# Fitting a nanobody to an anti-sigma factor antagonist

Burying a nonpolar side chain is usually favorable, while stripping water from a charged one carries a cost. A binder must balance the two on this largely helical site, where both kinds lie side by side. The target is the anti-sigma factor antagonist of Aquamicrobium aerolatum, and the binder is a 124-residue nanobody. Every structure and binding outcome here is computed, not measured.

Target sequence: MSITFDKTDKALIVGLQGRLDSTNSAAVEKEIFEQLGSDHVVMDVSRLDYISSAGLRVVLVVAKKLQRDGGKFILSGMQPHIRDVFDISGFLSILTTADNRDAALGQL

Starting nanobody: QVQLVESGGGLVQPGGSLRLSCAASGFTGYAGAMGWFRQDPGKEREFVAALSLSDGSTAYADSVKGRFTISRDNAKNTLYLQMNNPKPEDTAVYYCARGFFDFDSFENGEEPYWGQGTQVTVSS

Predicted complex (target, then binder):
């Protein structure tokens, strides 16, 4: 599991790579919250290969934080098997999504 | 747009009955739970009842077990709380909630979506 942060003039881009599960979700959440500010957030999951319910909770907690603060949160780049997890859980009805980073930035 | 709208609150006499409704709209998926919490001013929200969206199983707080019944109308996407034999200590703002995870997370109040609440007052 690795995480990247790329602060642009439009948004903070949070890149997730590998597996997001109960073994690392608390640490990932902490790192993301340490980097959050007043920016919009694009969470790029194009290199995410696995997500558990603990991982879904991290995504939801970050999205709720942005909603409370009046910022935008966009989830981008879901691979088909990751999208299926979000779809089954019902998260696609409550998240803004995009096909890739450029599309996400274009929505801001 | 997702939304939870409670209705049916009001004044009720001890030993009477009241039925709360929660209209849910815009949600997709069939995992997780829906349910009810309640809150007195200055206190934390307290779990009341939950219903699993996948299999219909239910859970209740001990304080309401045997008196309150949670149910759902799938055709209307509406959740109900039937409050029989209410007591003055049941006075609170009642909140509908939609959770996406397991019952343990739901009962702990870790759910992302809440309604705005409906007041129930049981006269003393």
């Amino acid at each position: 599991m690795s995480i990247t942060f790329d602060k642009t003039d439009k948004a903070l881009i949070v890149g997730l790579q590998g597996r997001l599960d109960s073994t690392n979700s608390a640490a990932v959440e902490k790192e993301i919250f340490e980097q959050l500010g007043s920016d919009h957030v694009v969470m790029d999951v194009s290199r995410l290969d696995y997500i558990s319910s603990a991982g879904l909770r991290v995504v939801l907690v970050v999205a709720k934080k942005l909603q409370r603060d009046g910022g935008k949160f966009i989830l981008s780049g879901m691979q088909p098997h990751i999208r299926d997890v979000f779809d089954i859980s019902g998260f696609l009805s409550i998240l803004t999504t995009a096909d890739n980073r450029d599309a996400a930035l274009g929505q801001l | 747009q997702v939304q939870l709208v409670e209705s049916g609150g009001g004044l009720v006499q001890p030993g009477g009955s009241l039925r709360l409704s929660c209209a849910a709209s815009g949600f997709t998926g069939y995992a997780g739970a829906m349910g009810w919490f309640r809150q007195d001013p200055g206190k934390e929200r307290e779990f009341v009842a939950a219903l699993s969206l996948s299999d219909g199983s239910t859970a209740y707080a001990d304080s309401v077990k045997g008196r309150f019944t949670i149910s759902r109308d799938n055709a209307k996407n509406t959740l109900y709380l039937q409050m029989n034999n209410p007591k003055p200590e049941d006075t609170a703002v009642y909140y509908c909630a939609r959770g996406f995870f397991d019952f343990d997370s739901f009962e702990n109040g870790e759910e992302p979506y809440w309604g705005q609440g409906t007041q129930v007052t049981v006269s003393s």

Numbering is sequential along each chain and follows no antibody scheme. All replacements are in the nanobody, and each round is built on, and compared with, the best design so far.

## The CDR1 and CDR3 loops

Round 1. F101D puts a charge in place of a CDR3 ring. The starting design has no reliably modelled position on the target, so its residues have no known partners. Is the variant a stronger or weaker binder?

Prediction: Weaker. The variant cannot be placed reliably either, so no contact explains the loss.

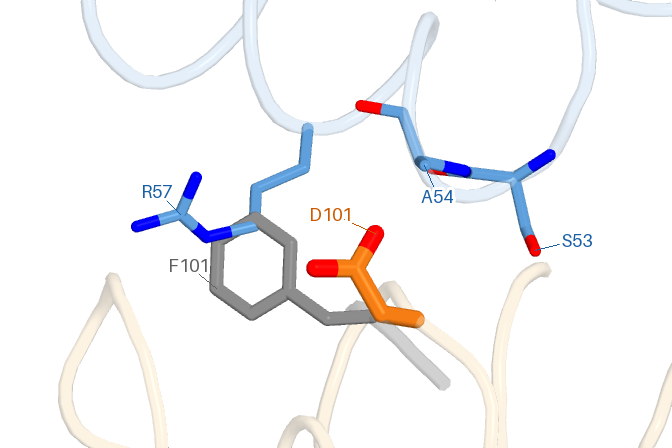
F101D near target S53, A54 and R57, with the old binder overlaid on the new pose (old side chain gray, new one orange, target residues blue). The close-ups each come from a single predicted structure, whose polar contacts are dashed; the text counts only contacts that most of the models share.

Round 2. F27L trades a CDR1 ring for a smaller, branched side chain. Is the effect on affinity positive, negative or null?

Prediction: Negative. Position 27 stays nonpolar, so size or shape may matter, but the pose remains uncertain.

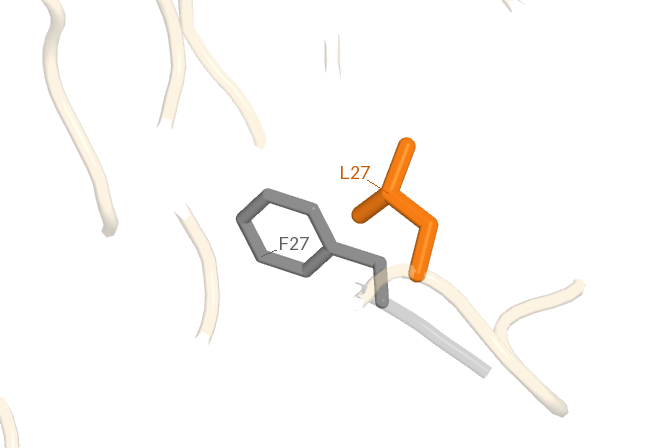
F27L in an overlay, with no target residue near enough to draw.

Round 3. Y30L in CDR1 and F100I in CDR3 remove rings, while E111R reverses a CDR3 charge. Does this tend to improve or spoil binding?

Prediction: It tends to spoil it. No dependable pose emerges, and no single replacement can be blamed.

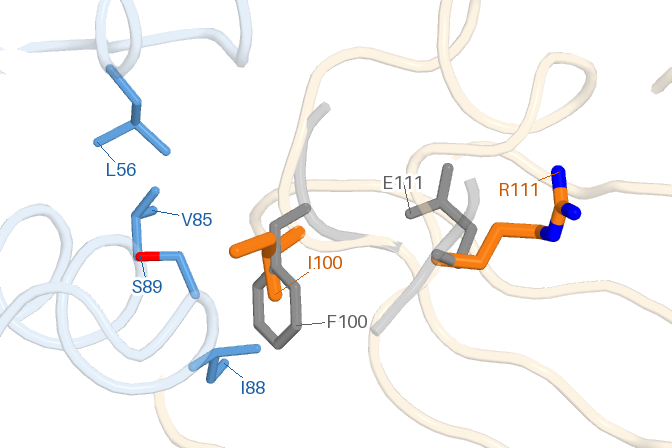
F100I and E111R in an overlay, with target L56, V85, I88 and S89.

Round 4. F101G removes a CDR3 side chain altogether. Which label fits: beneficial, detrimental or neutral?

Prediction: Detrimental. Like aspartate, glycine gives up nonpolar surface here, a possible cause that the unsettled pose cannot confirm.

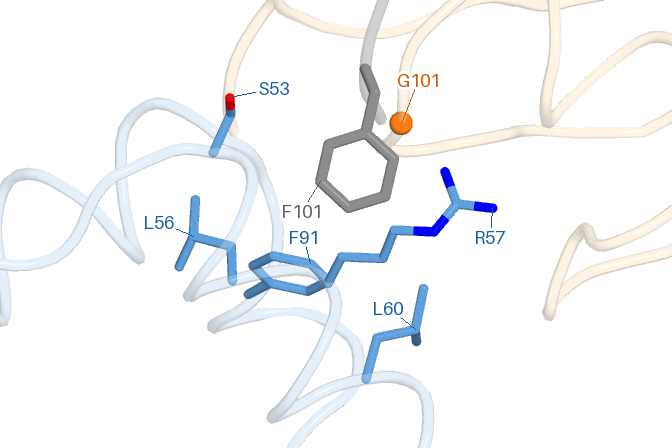
F101G with target S53, L56, R57, L60 and F91.

Round 5. F27L, T28Q and A31V reshape CDR1 together. In which direction does affinity shift?

Prediction: Downward; it likely drops. F27L is already unfavorable alone, but the roles of its companions are unresolved, as is the pose.

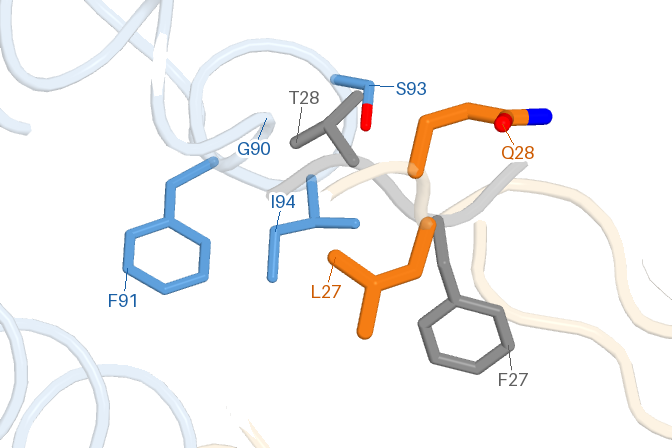
T28Q and F27L in an overlay, with target G90, F91, S93 and I94.

Round 6. G29I adds bulk to CDR1, while in CDR3 F100Y adds a hydroxyl and Y113F removes one. Is this binder stronger or weaker than the best design so far?

Prediction: Weaker. There are no trustworthy contacts to say why.

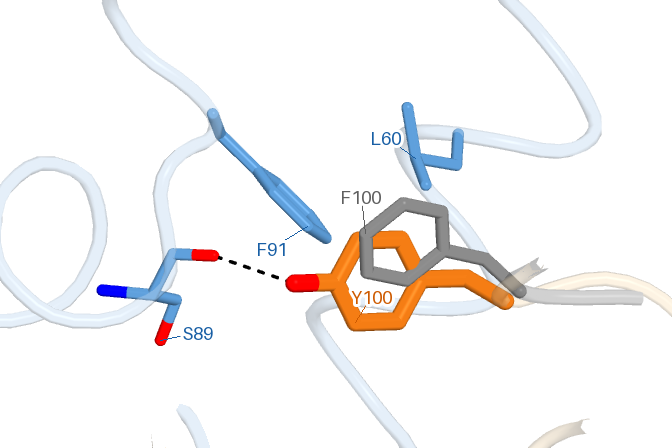
F100Y in an overlay, with target L60, S89 and F91.

Round 7. G29Y puts a large ring on a flexible CDR1 position. Is its effect on affinity positive, negative or null?

Prediction: Negative. The loop may need glycine's small size or backbone freedom, though the placement is too doubtful to tell.

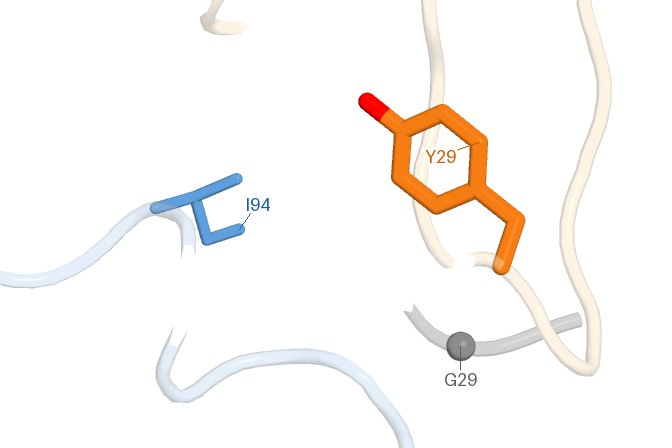
G29Y in an overlay, with target I94.

Round 8. T28R exchanges a short polar CDR1 side chain for a long, positive one. Would you expect it to improve or spoil binding?

Prediction: It tends to spoil it, for reasons the uncertain pose leaves open. The starting design remains the best so far.

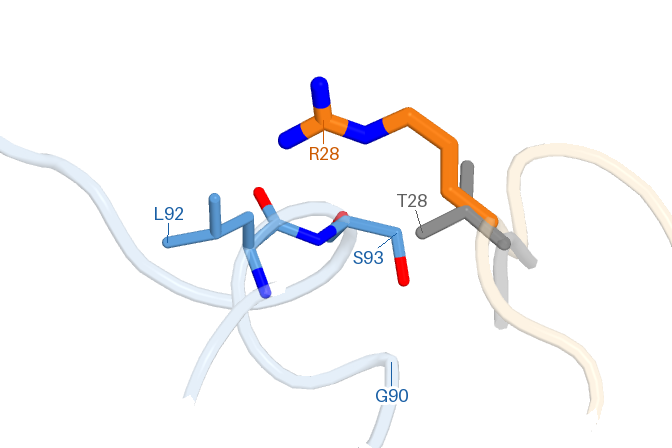
T28R with target G90, L92 and S93.

Round 9. F100M and F101L replace neighboring CDR3 rings with nonaromatic, nonpolar side chains, and S105T adds a methyl group in the same loop. Is the combination beneficial, detrimental or neutral?

Prediction: Beneficial, and all three replacements are carried forward. The nanobody now takes a credible pose. Its M100 rests against target L60, G90, F91 and I94, and its L101 against target L56, R57 and F91, while T105 makes no lasting contact. Methionine and leucine probably fit this nonpolar patch more easily than two rigid rings, although this round cannot divide the credit.

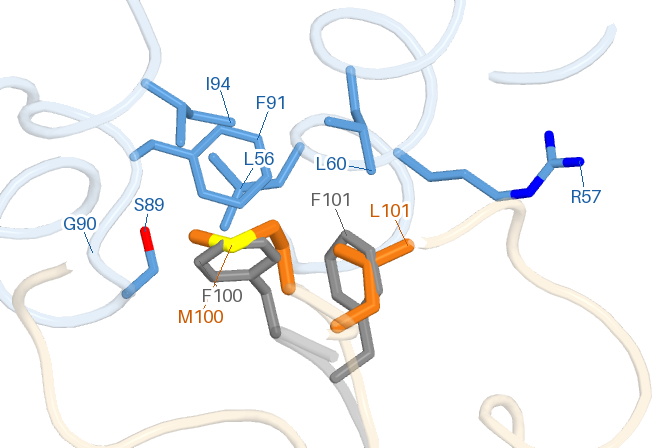
F101L and F100M with target L56, R57, L60, G90, F91 and I94.

Round 10. G29M adds a long side chain where the CDR1 glycine just grazes target D87, I88, S89 and G90. Which way does affinity move?

Prediction: Downward, so glycine stays. The variant no longer has a well-defined pose. As with tyrosine, a side chain here may crowd the approach or alter the loop.

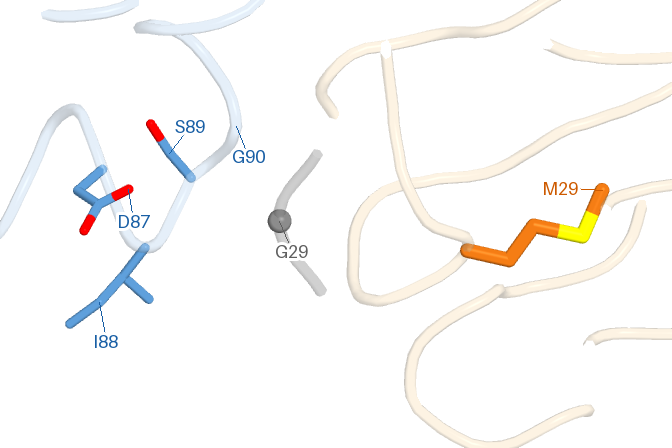
G29M overlaid on the earlier design's pose, with target D87, I88, S89 and G90.

## CDR3 beside target K64

Round 11. P112N replaces a CDR3 proline whose backbone forms a hydrogen bond with target K64. Is the variant a stronger or weaker binder?

Prediction: Stronger, and N112 is kept. Its backbone preserves that bond, and the changes appear in its neighbors. Binder E110 gains a salt bridge with target R57, while binder E111 settles against target V61 and loses its own backbone hydrogen bond to K64. Removing proline's constraint plausibly lets the loop seat itself better.

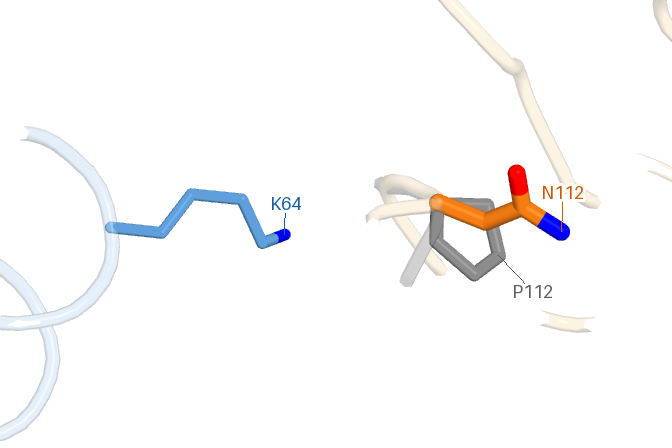
P112N with target K64.

Round 12. E111L replaces a glutamate that lies against target L60 and V61. Is the effect on affinity positive, negative or null?

Prediction: Positive, and L111 joins the best design so far. It contacts target R57 and K64 as well as L60 and V61. Leucine probably spares the cost of holding a charge against nonpolar groups, and it can lean on the hydrocarbon stems of arginine and lysine. The gain comes despite the loss of the salt bridge from binder E110 to target R57.

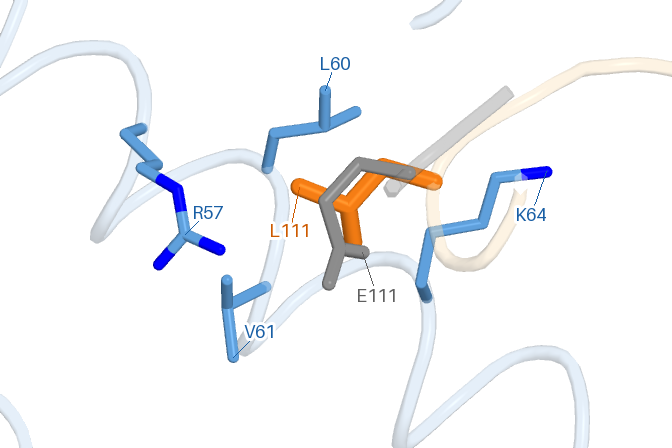
E111L with target R57, L60, V61 and K64.

## Across the three loops

Round 13. G29S, M100F and N112L come together. Binder G29 skims target D87, I88 and G90; M100 sits against target L60, G90, F91 and I94; and the N112 backbone bonds to target K64. Does the set tend to improve or spoil binding?

Prediction: It tends to spoil it, by a wide margin. S29 forms a hydrogen bond to the backbone of target I88, F100 lacks methionine's contact with L60, and L112 keeps the bond to K64. Binder E110 regains its bridge to target R57 and binder Y113 meets target L60, but binder F27 leaves target I94 and binder T28 loses its backbone hydrogen bond to target S93. A displaced CDR1 or a poorer fit at position 100 could be responsible; no replacement is isolated.

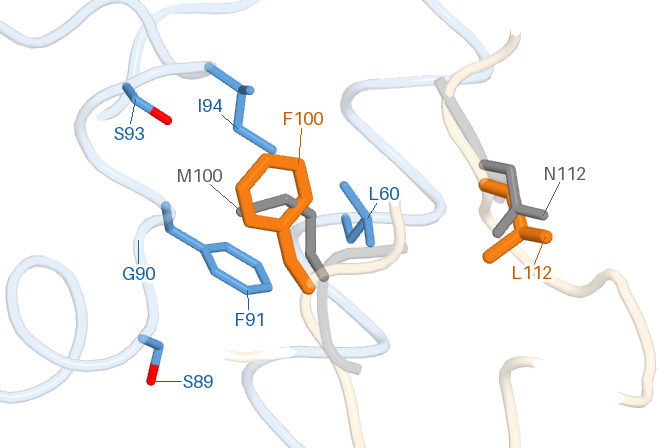
M100F and N112L with target L60, G90, F91, S93 and I94.

Round 14. S52L enlarges a CDR2 serine that has no consistent partner on the target. Is it beneficial, detrimental or neutral?

Prediction: Neutral, or nearly so, and S52 stays. Leucine finds no steady partner either, which suggests that this position lies outside the interface.

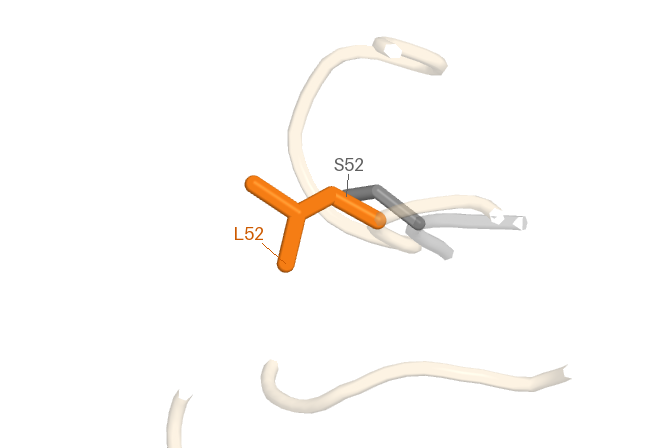
S52L, with no target residue within drawing distance.

Round 15. G29S is combined with L101Q and T105Y. Binder G29 lightly brushes target D87, I88 and G90; L101 presses on target R57, L60 and F91; and T105 only just reaches R57. In which direction does affinity shift?

Prediction: Sharply downward, and the variant is set aside. Its pose becomes unreliable. A polar amide in the nonpolar seat of L101 is a plausible cause, but G29S also appears in the large loss of round 13, and the tyrosine may contribute.

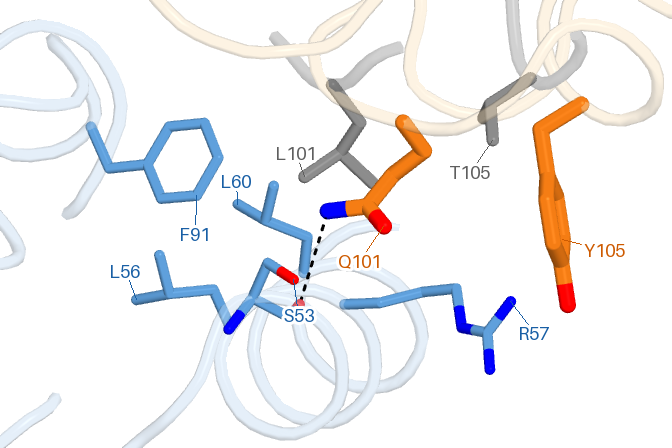
L101Q and T105Y with target S53, L56, R57, L60 and F91.

## Around target G90 and F91

Round 16. G29N alone puts an amide where glycine makes glancing contact with target D87, I88 and G90. Is the variant stronger or weaker than the best design so far?

Prediction: Much weaker. N29 gains a hydrogen bond to the backbone of target D87, but binder T28 loses its backbone bond to target S93, echoing round 13. Every variant that replaces G29 fares worse, which suggests that CDR1 needs glycine's compactness or flexibility more than a new polar contact.

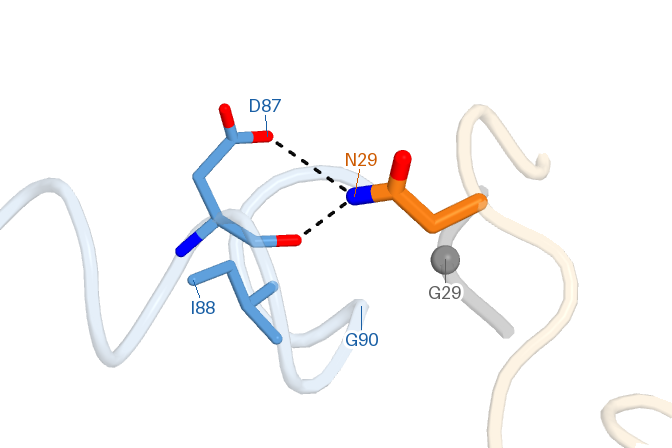
G29N with target D87, I88 and G90.

Round 17. M100V shortens the side chain that spans target L60, G90, F91 and I94. Is the effect on affinity positive, negative or null?

Prediction: Strongly negative. Valine keeps F91 and I94 but loses L60 and G90, and a new contact between binder V2 and target S93 does not compensate. Phenylalanine also misses L60 in round 13, so methionine's advantage probably lies in combining reach with flexibility.

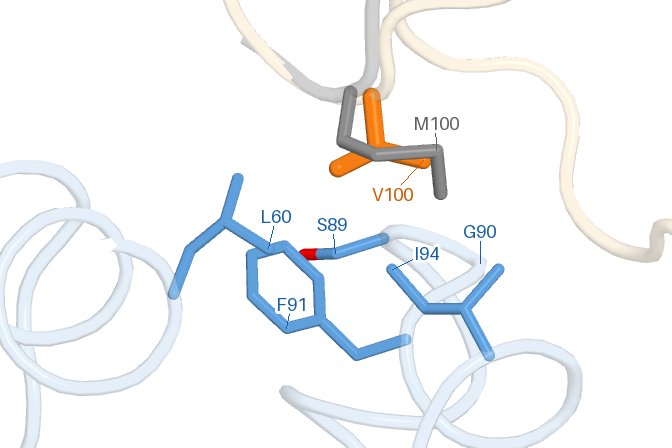
M100V with target L60, S89, G90, F91 and I94.

Round 18. L101F restores the original ring where leucine lies against target R57, L60 and F91. Would you expect it to improve or spoil binding?

Prediction: It tends to spoil it, so L101 stays. Phenylalanine keeps those partners and adds target L56, so the contacts alone do not explain the loss. The ring may simply fit less comfortably. This single reversal supports a share of the credit for F101L in round 9.

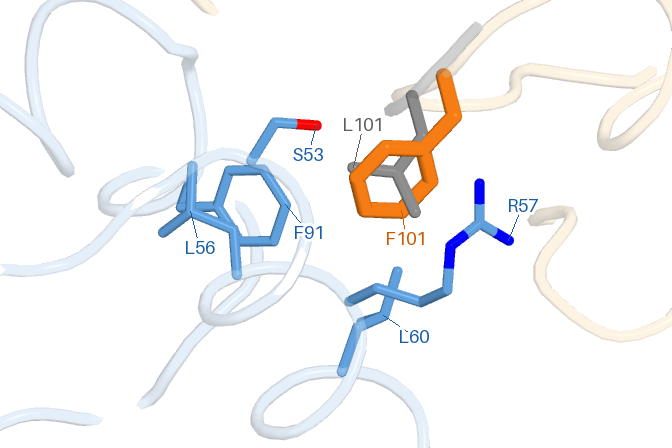
L101F with target S53, L56, R57, L60 and F91.

## The whole interface

The best design overall carries F100M, F101L, S105T, E111L and P112N. It is predicted to bind far better than the start, with moderate confidence in the modelled interface.

Final nanobody: QVQLVESGGGLVQPGGSLRLSCAASGFTGYAGAMGWFRQDPGKEREFVAALSLSDGSTAYADSVKGRFTISRDNAKNTLYLQMNNPKPEDTAVYYCARGMLDFDTFENGELNYWGQGTQVTVSS

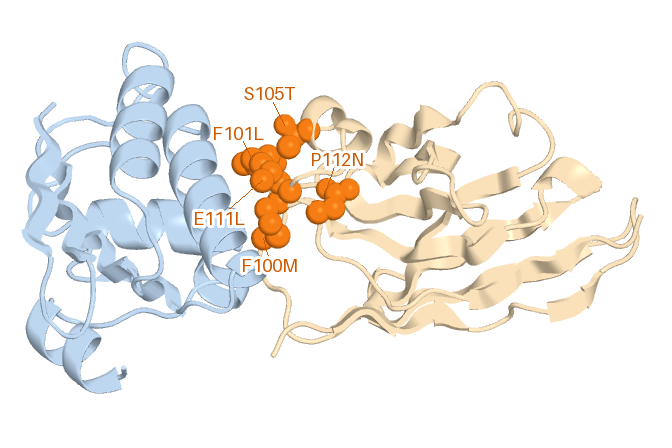
The final complex, with the target pale blue, the binder pale orange and the side chains that differ from the start as orange spheres.

The predictions favor nonpolar, nonaromatic CDR3 side chains gathered around target L60. Binder position 100 suits a long, flexible methionine that also reaches target G90, F91 and I94. Leucine suits position 101, against target R57 and F91, and position 111, against target R57, V61 and K64. Position 112 bonds to K64 through its backbone and does better as asparagine than as proline.

Around this core, binder V2, F27 and Y113 cover target I94, with Y113 also meeting K64, and binder T28 makes a backbone hydrogen bond to target S93. The predictions favor keeping F27, T28 and especially G29 in CDR1. They argue against any side chain tried at 29, a short branched one at 100, and a ring or polar group at 101. At this site, a good nonpolar fit and an undisturbed CDR1 appear to be worth more than an extra hydrogen bond or salt bridge.